The target is a CR-type domain-containing protein from a candidate division Zixibacteria bacterium.

Target sequence: MAMKIEIVERSGNAVVVECGSCRGTGESRHKRFCKACNGTGHVTLMCESEEIPIVSCSSCHGTGESQELVYCRACQGVGVVPAYGKYKIRKVERVD

Starting antibody Fv, numbered sequentially along each chain: VH: QVQLQESGPGLVKPSETLSLTCTVSGGSIRNYIWSWIRQPPGKGLEWIGYIISNGKAFYNPSLRSRVTISVDTSKNQFSLKLSSVTAADTAVYYCARVLKDNISMGDAFDIWGQGTMVTVSS VL: DIQMTQSPSSLSASVGDRVTITCQASQDIDKYLNWYQQKPGKAPKLLIYDATNLQTGVPSRFSGSGSGTDFTFTISSLQPEDIATYYCQQGYDAPLTFGLGTKVDIK

Predicted structure:
């Protein structure tokens, strides 16, 4: 079942999205902080350019996880990716 | 260079509260997970708990009833309170930063303070 | 709680020797096993995270391997500055837990 894409904020090349692995809670099933978002519940995708669409990760179908307990390598646990182009993940607190 | 420094009283009486502060310099307390870890003299390491800057924390169940970790982002500090101490709480107390990595699911501690000895004695 | 059993508790070796330390987890922790070095009077220092990843600035003579429950830490050629106690630590499940340590000395 594909997860709904939750875009929190978009500013220039930066897109803040809800973390797919923890569903925005910042917590993992192991009674620890979620490592995909470093406990914040959100990540920032630094895209190549403005206005690139954000889509569900086709490898994990938005869950952020592969089989077992390993984070999805394609999206690094986030569950969503830019539709095209290179990008980087920043695990920073959302100011607002 | 990020550095961590523990501070607080080195001697605490039984039944009182142990209170320590970790000051973060060379970087912001935001965007990382911060931990307290202790080591009794001549013994191994025990994880106490950790916290992020919004105040959310996880604790070792063995200490949960007596421990509070808090954060003060304006001072770039986080702190430990451990209530109702006994001689068993005598240890070197370390603050540490949790390693931030893009694909690692695990928790490791990549930066540590120098440690501060706390003795619980009458 | 996940218990970490570390072997041996102590060892002595000559400069240049290969040193091997093992760590066994009481349950499958995937690759989430870390290794630390602690010299007397000092804080622990992270050497290896997630079983095999060498932390920045750590000499290449240190290495790690394993997954699941059985992990190995190796110093390929022991140096005098490697005298320390070494700890494994699982980063998989709370409470985060450490092995009891392996004290490494020079003969």
């Amino acid at each position: 079942m594909a997860m709904k894409i939750e875009i929190v904020e978009r500013s220039g090349n930066a897109v803040v999205v809800e973390c797919g692995s923890c569903r925005g809670t910042g917590e993992s099933r192991h009674k620890r902080f979620c490592k995909a978002c470093n406990g914040t519940g959100h990540v920032t995708l630094m895209c190549e350019s403005e206005e690139i669409p954000i889509v569900s990760c086709s490898s994990c179908h938005g869950t952020g996880e592969s089989q077992e307990l390993v984070y999805c390598r394609a999206c690094q646990g986030v569950g969503v990716v830019p539709a095209y182009g290179k990008y980087k993940i920043r695990k920073v607190e959302r100011v607002d | 260079q990020v550095q961590l420094q523990e501070s607080g009283p080195g001697l605490v009486k039984p039944s009182e509260t142990l209170s320590l502060t970790c000051t973060v310099s060379g970087g912001s307390i935001r965007n990382y997970i911060w931990s307290w870890i202790r080591q009794p003299p001549g013994k191994g390491l025990e994880w106490i708990g950790y916290i992020i800057s919004n105040g959310k924390a996880f604790y070792n169940p063995s200490l949960r009833s007596r421990v509070t970790i808090s954060v003060d982002t304006s001072k770039n500090q986080f702190s430990l309170k451990l209530s109702s101490v006994t001689a068993a709480d005598t240890a070197v107390y370390y603050c540490a930063r949790v390693l931030k990595d893009n694909i690692s699911m695990g928790d490791a501690f990549d930066i540590w303070g120098q440690g501060t000895m706390v003795t619980v004695s009458s | 709680d996940i218990q970490m059993t570390q072997s041996p508790s102590s060892l002595s070796a000559s400069v240049g020797d290969r040193v091997t330390i093992t760590c066994q987890a009481s349950q499958d922790i995937d690759k989430y096993l870390n290794w630390y070095q602690q010299k007397p009077g000092k804080a622990p220092k992270l050497l290896i995270y997630d079983a095999t990843n060498l932390q920045t600035g750590v000499p290449s003579r240190f290495s790690g391997s394993g997954s699941g429950t059985d992990f190995t830490f190796t110093i390929s050629s022991l140096q005098p500055e490697d005298i320390a106690t070494y700890y494994c630590q699982q980063g998989y499940d709370a409470p985060l837990t450490f092995g009891l340590g392996t004290k490494v000395d020079i003969k």

All structures and effects on binding here are computed, not measured, and reflect how a prediction rates each interface.

The first mutant combines VH Y50F and VH D107N and ranks far worse than the starting design, which remains the parent. In the parent, VH Tyr50 lies against target Phe33 and hydrogen-bonds to its backbone, while VH Asp107 forms salt bridges with target Arg32 and Lys35. The substitutions remove a hydroxyl and a negative charge. The mutant has no reliable predicted pose, and either loss could be responsible.

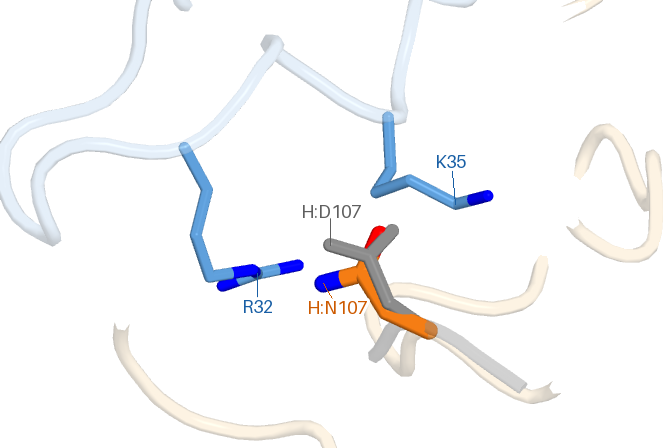
VH D107N overlaid on the parent's pose near target Arg32 and Lys35, with the old side chain gray, the new one orange and target residues blue. Only one of the repeated predictions is pictured each time, with dashes for its possible hydrogen bonds; a bond that most other predictions lack is treated as absent in the text.

VH D107G with VL A94N underperforms the parent in silico by a wide margin. Glycine removes the carboxylate that pairs with target Arg32 and Lys35, and asparagine adds polar bulk where VL Ala94 touches target Lys31 and shares a backbone hydrogen bond with His30. Again the complex cannot be placed with confidence. Both mutants lose VH Asp107, which suggests that its charge matters, though neither isolates it.

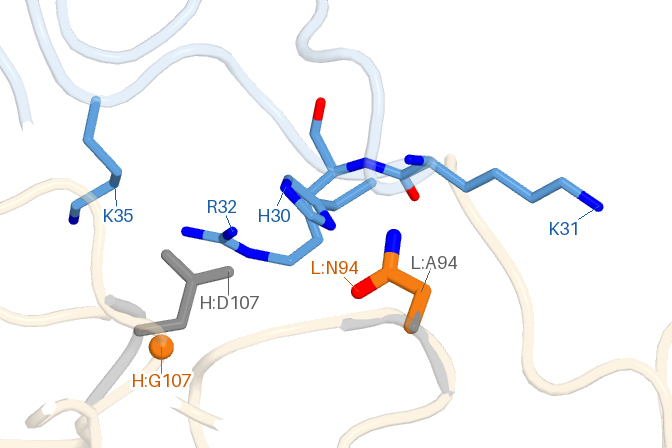
VL A94N and VH D107G overlaid on the parent's pose, with target His30, Lys31, Arg32 and Lys35.

With VH F58K and VH K100W, the design ranks better and becomes the parent. VH Lys58 still lies along target Lys31, Arg32 and Phe33, but forms a salt bridge with Glu27, which the phenylalanine only touched. VH Lys100 contacted target Asn38 and Lys91; the broader tryptophan covers Lys35, Ala36, Tyr71 and Lys91. Nearby, VH Ile103 gains a backbone hydrogen bond with target Tyr71, while elsewhere VH Arg30 loses its salt bridge to target Glu93. Charge pairing and wider packing may both contribute.

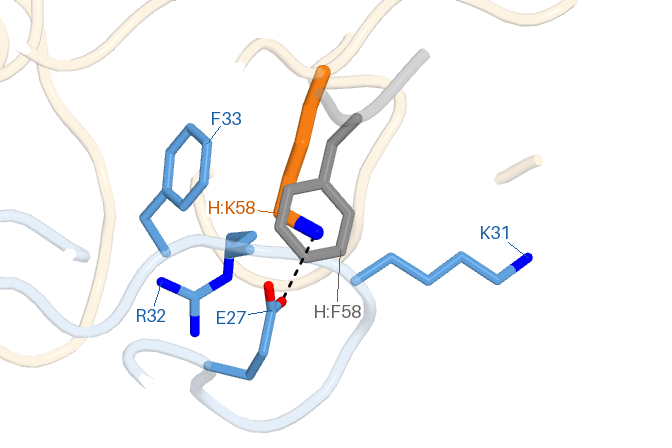
VH F58K with target Glu27, Lys31, Arg32 and Phe33.

Adding VH I51P and VL D93Q makes the design rank far worse. The direct contacts do not explain this: VH position 51 only grazes target Phe33 either way, and VL Gln93 rests on target His30 as the aspartate did. Proline may strain the backbone of CDR-H2, since VH Lys56 loses contact with target Phe33 and VH Lys58 with target Lys31.

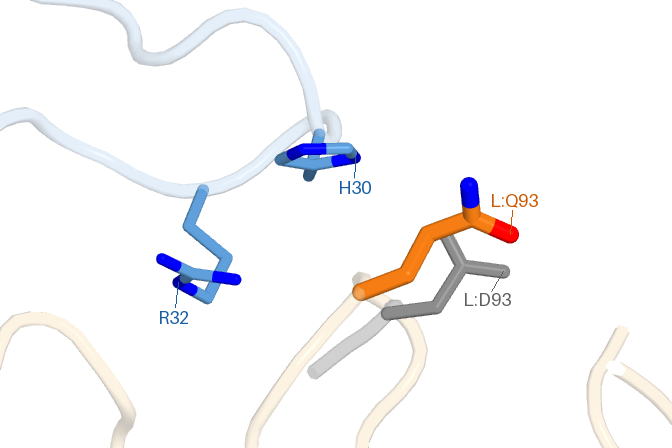
VL D93Q with target His30 and Arg32.

The mutant carrying VH I103E and VH G106E underperforms in silico. VH Ile103 pairs with the backbone of target Tyr71 and leans on Arg73, whereas the glutamate makes no lasting contact. VH Glu106 loses the glycine's backbone hydrogen bond to target Lys35, and VH Trp100 comes away from target Lys35, Ala36 and Tyr71. Acids might seem suited to this basic surface, but together these appear to unseat CDR-H3.

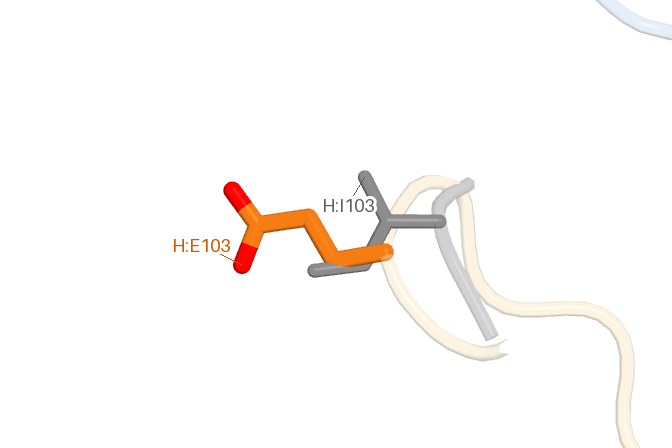
VH I103E, with the parent overlaid on the mutant's pose and no target residue near enough to draw.

VH I33P, K56E, I103T and G106Y together rank far worse than the parent. With no dependable pose, only the old contacts offer clues. VH Ile33 sits against target Phe33, Lys35 and Asn38, and VH Lys56 against Phe33, while VH Ile103 and Gly106 use their backbones to bond to target Tyr71 and Lys35, respectively. Proline could disturb the packing, glutamate could repel target Glu27, and tyrosine could crowd the loop, but the effects cannot be separated.

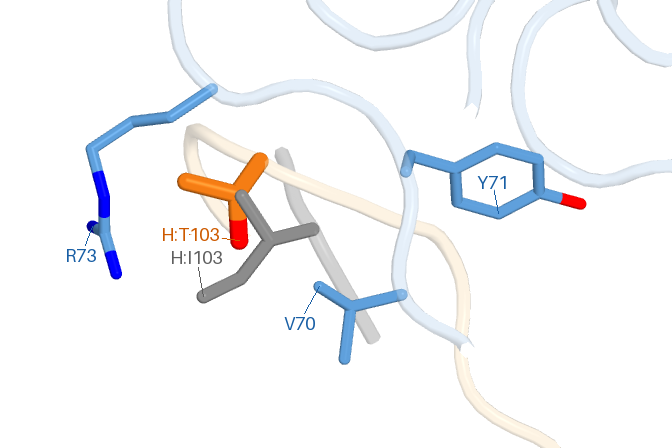
VH I103T overlaid on the parent's pose, with target Val70, Tyr71 and Arg73.

VH L99D plus VL A94L ranks about level with the parent and is not carried forward. VH position 99 bonds to target Lys35 through its backbone in both designs, which may explain why such a different side chain is tolerated. VL Leu94 gives up the alanine's contacts with target His30 and Lys31 and touches Arg32 instead. Gains and losses appear to balance.

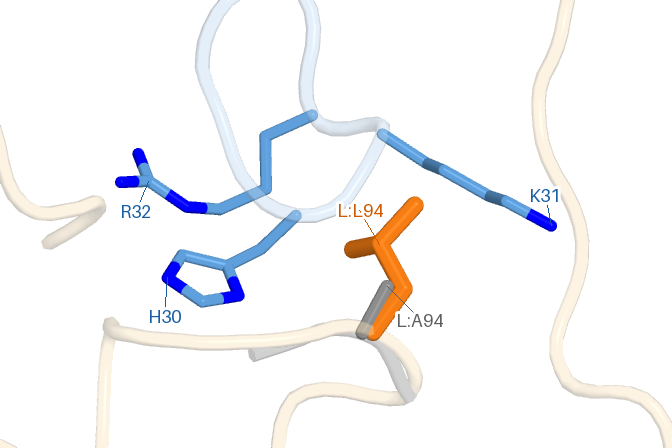
VL A94L with target His30, Lys31 and Arg32.

Pairing VH I52T with VH M105I gives a mutant that ranks worse. VH Thr52 stays on target Phe33 but trades Gly39 for Asn38. VH Ile105 keeps the methionine's backbone bond to target Arg32 and its contacts with Glu65, Leu69, Val70 and Tyr71. So little changes that the cause is unclear; threonine offers less nonpolar surface, and branched isoleucine may fit less snugly than flexible methionine.

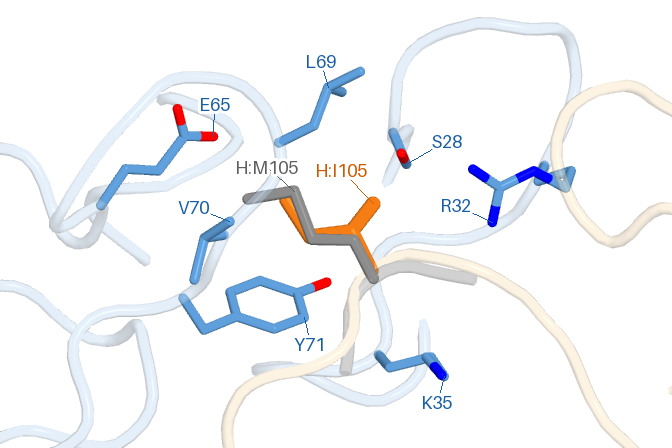
VH M105I with target Ser28, Arg32, Lys35, Glu65, Leu69, Val70 and Tyr71.

The combination of VH K58Y, W100N, N102A and I103G underperforms heavily in silico. VH Tyr58 replaces the salt bridge to target Glu27 with a hydrogen bond. VH Asn100 bonds to target Asn38 and still touches Lys91, but lacks the tryptophan's reach over Lys35, Ala36 and Tyr71. VH Ala102 and Gly103 merely brush target Gln76, and the isoleucine's hold on target Tyr71 and Arg73 is gone. The mutant probably suffers from undoing much of what the parent had gained.

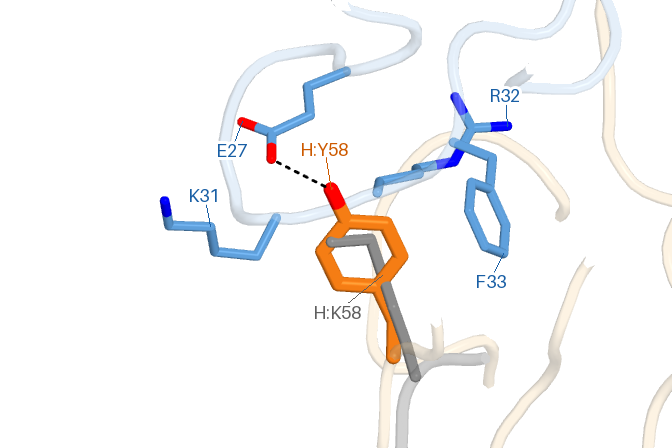
VH K58Y with target Glu27, Lys31, Arg32 and Phe33.

When VH K58L is joined by VH I103Y, the design ranks far worse. Leucine cannot reproduce the lysine's salt bridge to target Glu27, and tyrosine may be too bulky where VH Ile103 meets target Tyr71 and Arg73. The prediction settles on no trustworthy pose, so both explanations remain inferences.

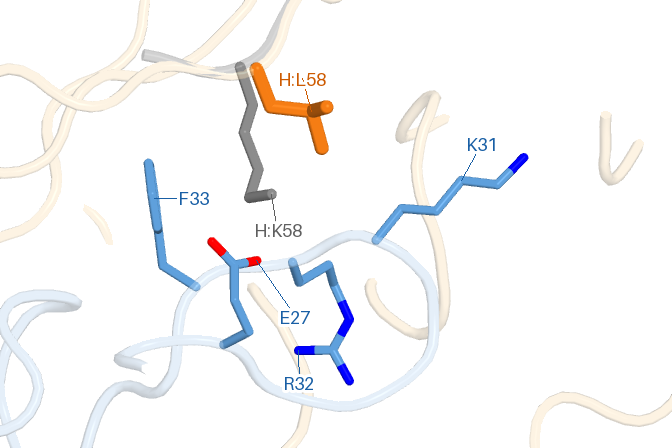
VH K58L overlaid on the parent's pose, with target Glu27, Lys31, Arg32 and Phe33.

VH M105P with VL Y32I underperforms the parent in silico. VH Pro105 retains the backbone bond to target Arg32 and contact with Leu69 and Tyr71, but no longer reaches Glu65 or Val70. VL Ile32 touches target Leu69 without the hydrogen bond that tyrosine made to its backbone. Either the shorter reach or the missing hydroxyl could account for the drop.

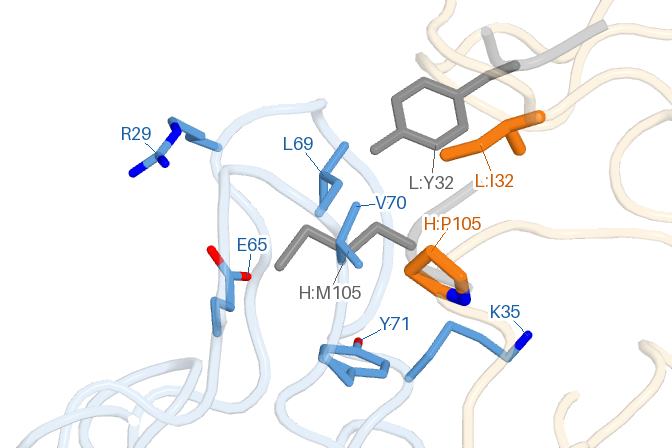
VH M105P and VL Y32I with target Arg29, Lys35, Glu65, Leu69, Val70 and Tyr71.

A mutant with VH Y50F and VH K56R outperforms the parent in silico and takes its place. Where VH Lys56 only rested on target Phe33, arginine also forms a salt bridge with Glu27 and a hydrogen bond to the Gly39 backbone, as its broad guanidinium group allows. VH Phe50 loses the bond to the target Phe33 backbone but lies against Arg32 and Phe33. The arginine is a plausible source of the gain, though it is not tested alone. That Y50F is tolerated here casts more suspicion on D107N in the first mutant.

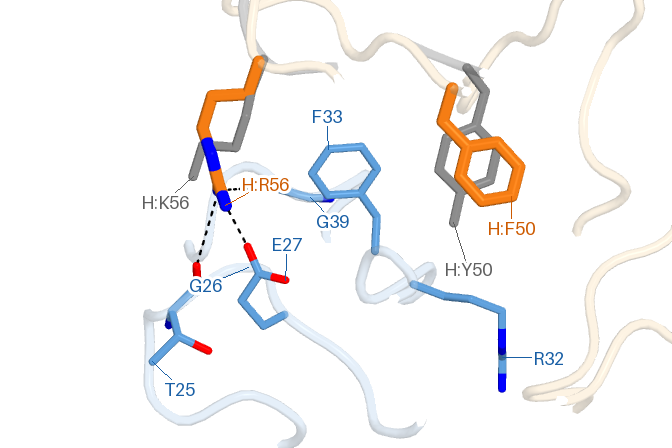
VH K56R and Y50F with target Thr25, Gly26, Glu27, Arg32, Phe33 and Gly39.

VH S53Y and VL D93S leave the ranking essentially unchanged, so the parent stays. VH Ser53 scarcely reaches target Thr40, whereas tyrosine covers Thr40, Val92 and Glu93 and bonds to the Glu93 backbone. VL Ser93 remains against target His30 but loses the aspartate's salt bridge to Lys31. The added packing may be offset by the lost charge pair.

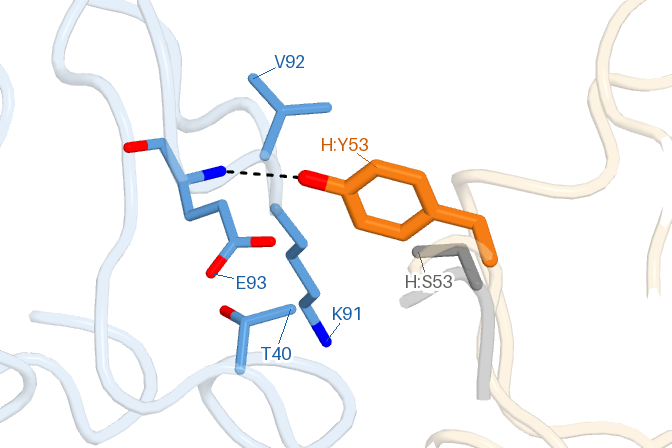
VH S53Y with target Thr40, Lys91, Val92 and Glu93.

Introducing VH I33R and VH L99V yields a mutant that ranks far worse. No convincing pose emerges. In the parent, VH Ile33 fits among target Phe33, Lys35 and Asn38, where a long, positive arginine could be both crowded and repelled. VH Leu99 bonds to target Lys35 through its backbone and earlier gave way to aspartate without net cost, so I33R is the likelier cause.

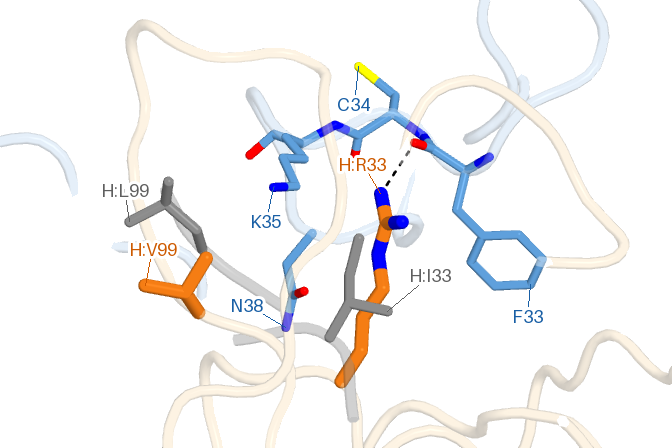
VH I33R and L99V overlaid on the parent's pose, with target Phe33, Cys34, Lys35 and Asn38.

VH S53Y, N102G and I103V, together with VL D93S, outperform the parent in silico and are all kept. VH Tyr53 extends beyond the serine to lie on target Thr40 and Val92 and bond to both the backbone and side chain of Glu93. VH Gly102 largely releases target Gln76, while VH Val103 preserves the isoleucine's contacts with target Tyr71 and Arg73 and adds Val70. VL Ser93 exchanges the salt bridge to target Lys31 for a bond to the His30 backbone. Since S53Y and D93S were neutral as a pair, the gain seems to depend on one or both CDR-H3 substitutions, perhaps through a better-seated loop.

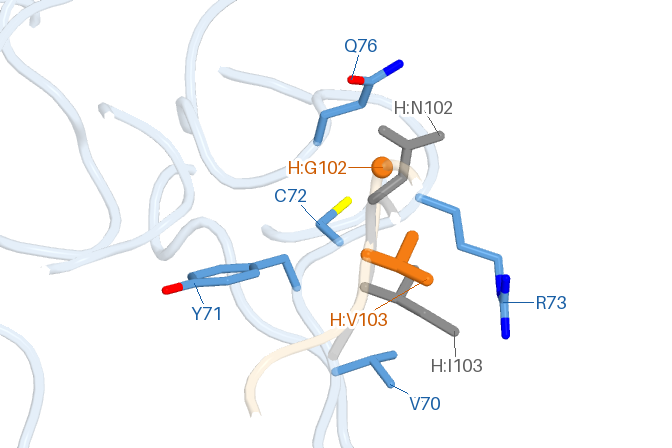
VH I103V and N102G with target Val70, Tyr71, Cys72, Arg73 and Gln76.

This mutant is the best design overall, ranking far better than the start, with a confidently predicted interface. It carries VH Y50F, S53Y, K56R, F58K, K100W, N102G and I103V, and VL D93S.

Final sequence: VH: QVQLQESGPGLVKPSETLSLTCTVSGGSIRNYIWSWIRQPPGKGLEWIGFIIYNGRAKYNPSLRSRVTISVDTSKNQFSLKLSSVTAADTAVYYCARVLWDGVSMGDAFDIWGQGTMVTVSS VL: DIQMTQSPSSLSASVGDRVTITCQASQDIDKYLNWYQQKPGKAPKLLIYDATNLQTGVPSRFSGSGSGTDFTFTISSLQPEDIATYYCQQGYSAPLTFGLGTKVDIK

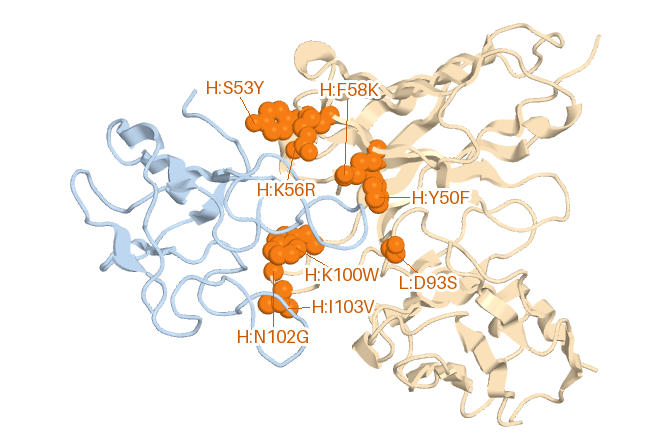
The whole final complex, with the target pale blue, the binder pale orange and side chains that differ from the start as orange spheres.

The predictions favor a binder that surrounds target Phe33 with nonpolar side chains and matches the charges beside it. VH Ile33, Phe50 and Ile52 supply the packing, basic residues at VH 56 and 58 pair with target Glu27, and an acid at VH 107 pairs with target Arg32. In CDR-H3, they favor a large aromatic at VH 100 spanning target Lys35, Tyr71 and Lys91, a branched aliphatic residue at VH 103 whose backbone pairs with target Tyr71, and methionine at VH 105 across target Glu65 and Leu69 to Tyr71. Glycine at VH 106 and tyrosine at VL 32 preserve hydrogen bonds to target Lys35 and Leu69, respectively. VH 53 and 99 and VL 93 and 94 appear to allow some variation.

The predictions disfavor designs that neutralize VH Asp107, remove the positive charge gained at VH 58, replace VH Ile33 with arginine, enlarge VH Gly106, or put glycine or a polar or aromatic residue at VH 103. Every mutant that introduces a proline also ranks worse. Because substitutions are always tested in combination, these preferences are firmer as a pattern than at any single position.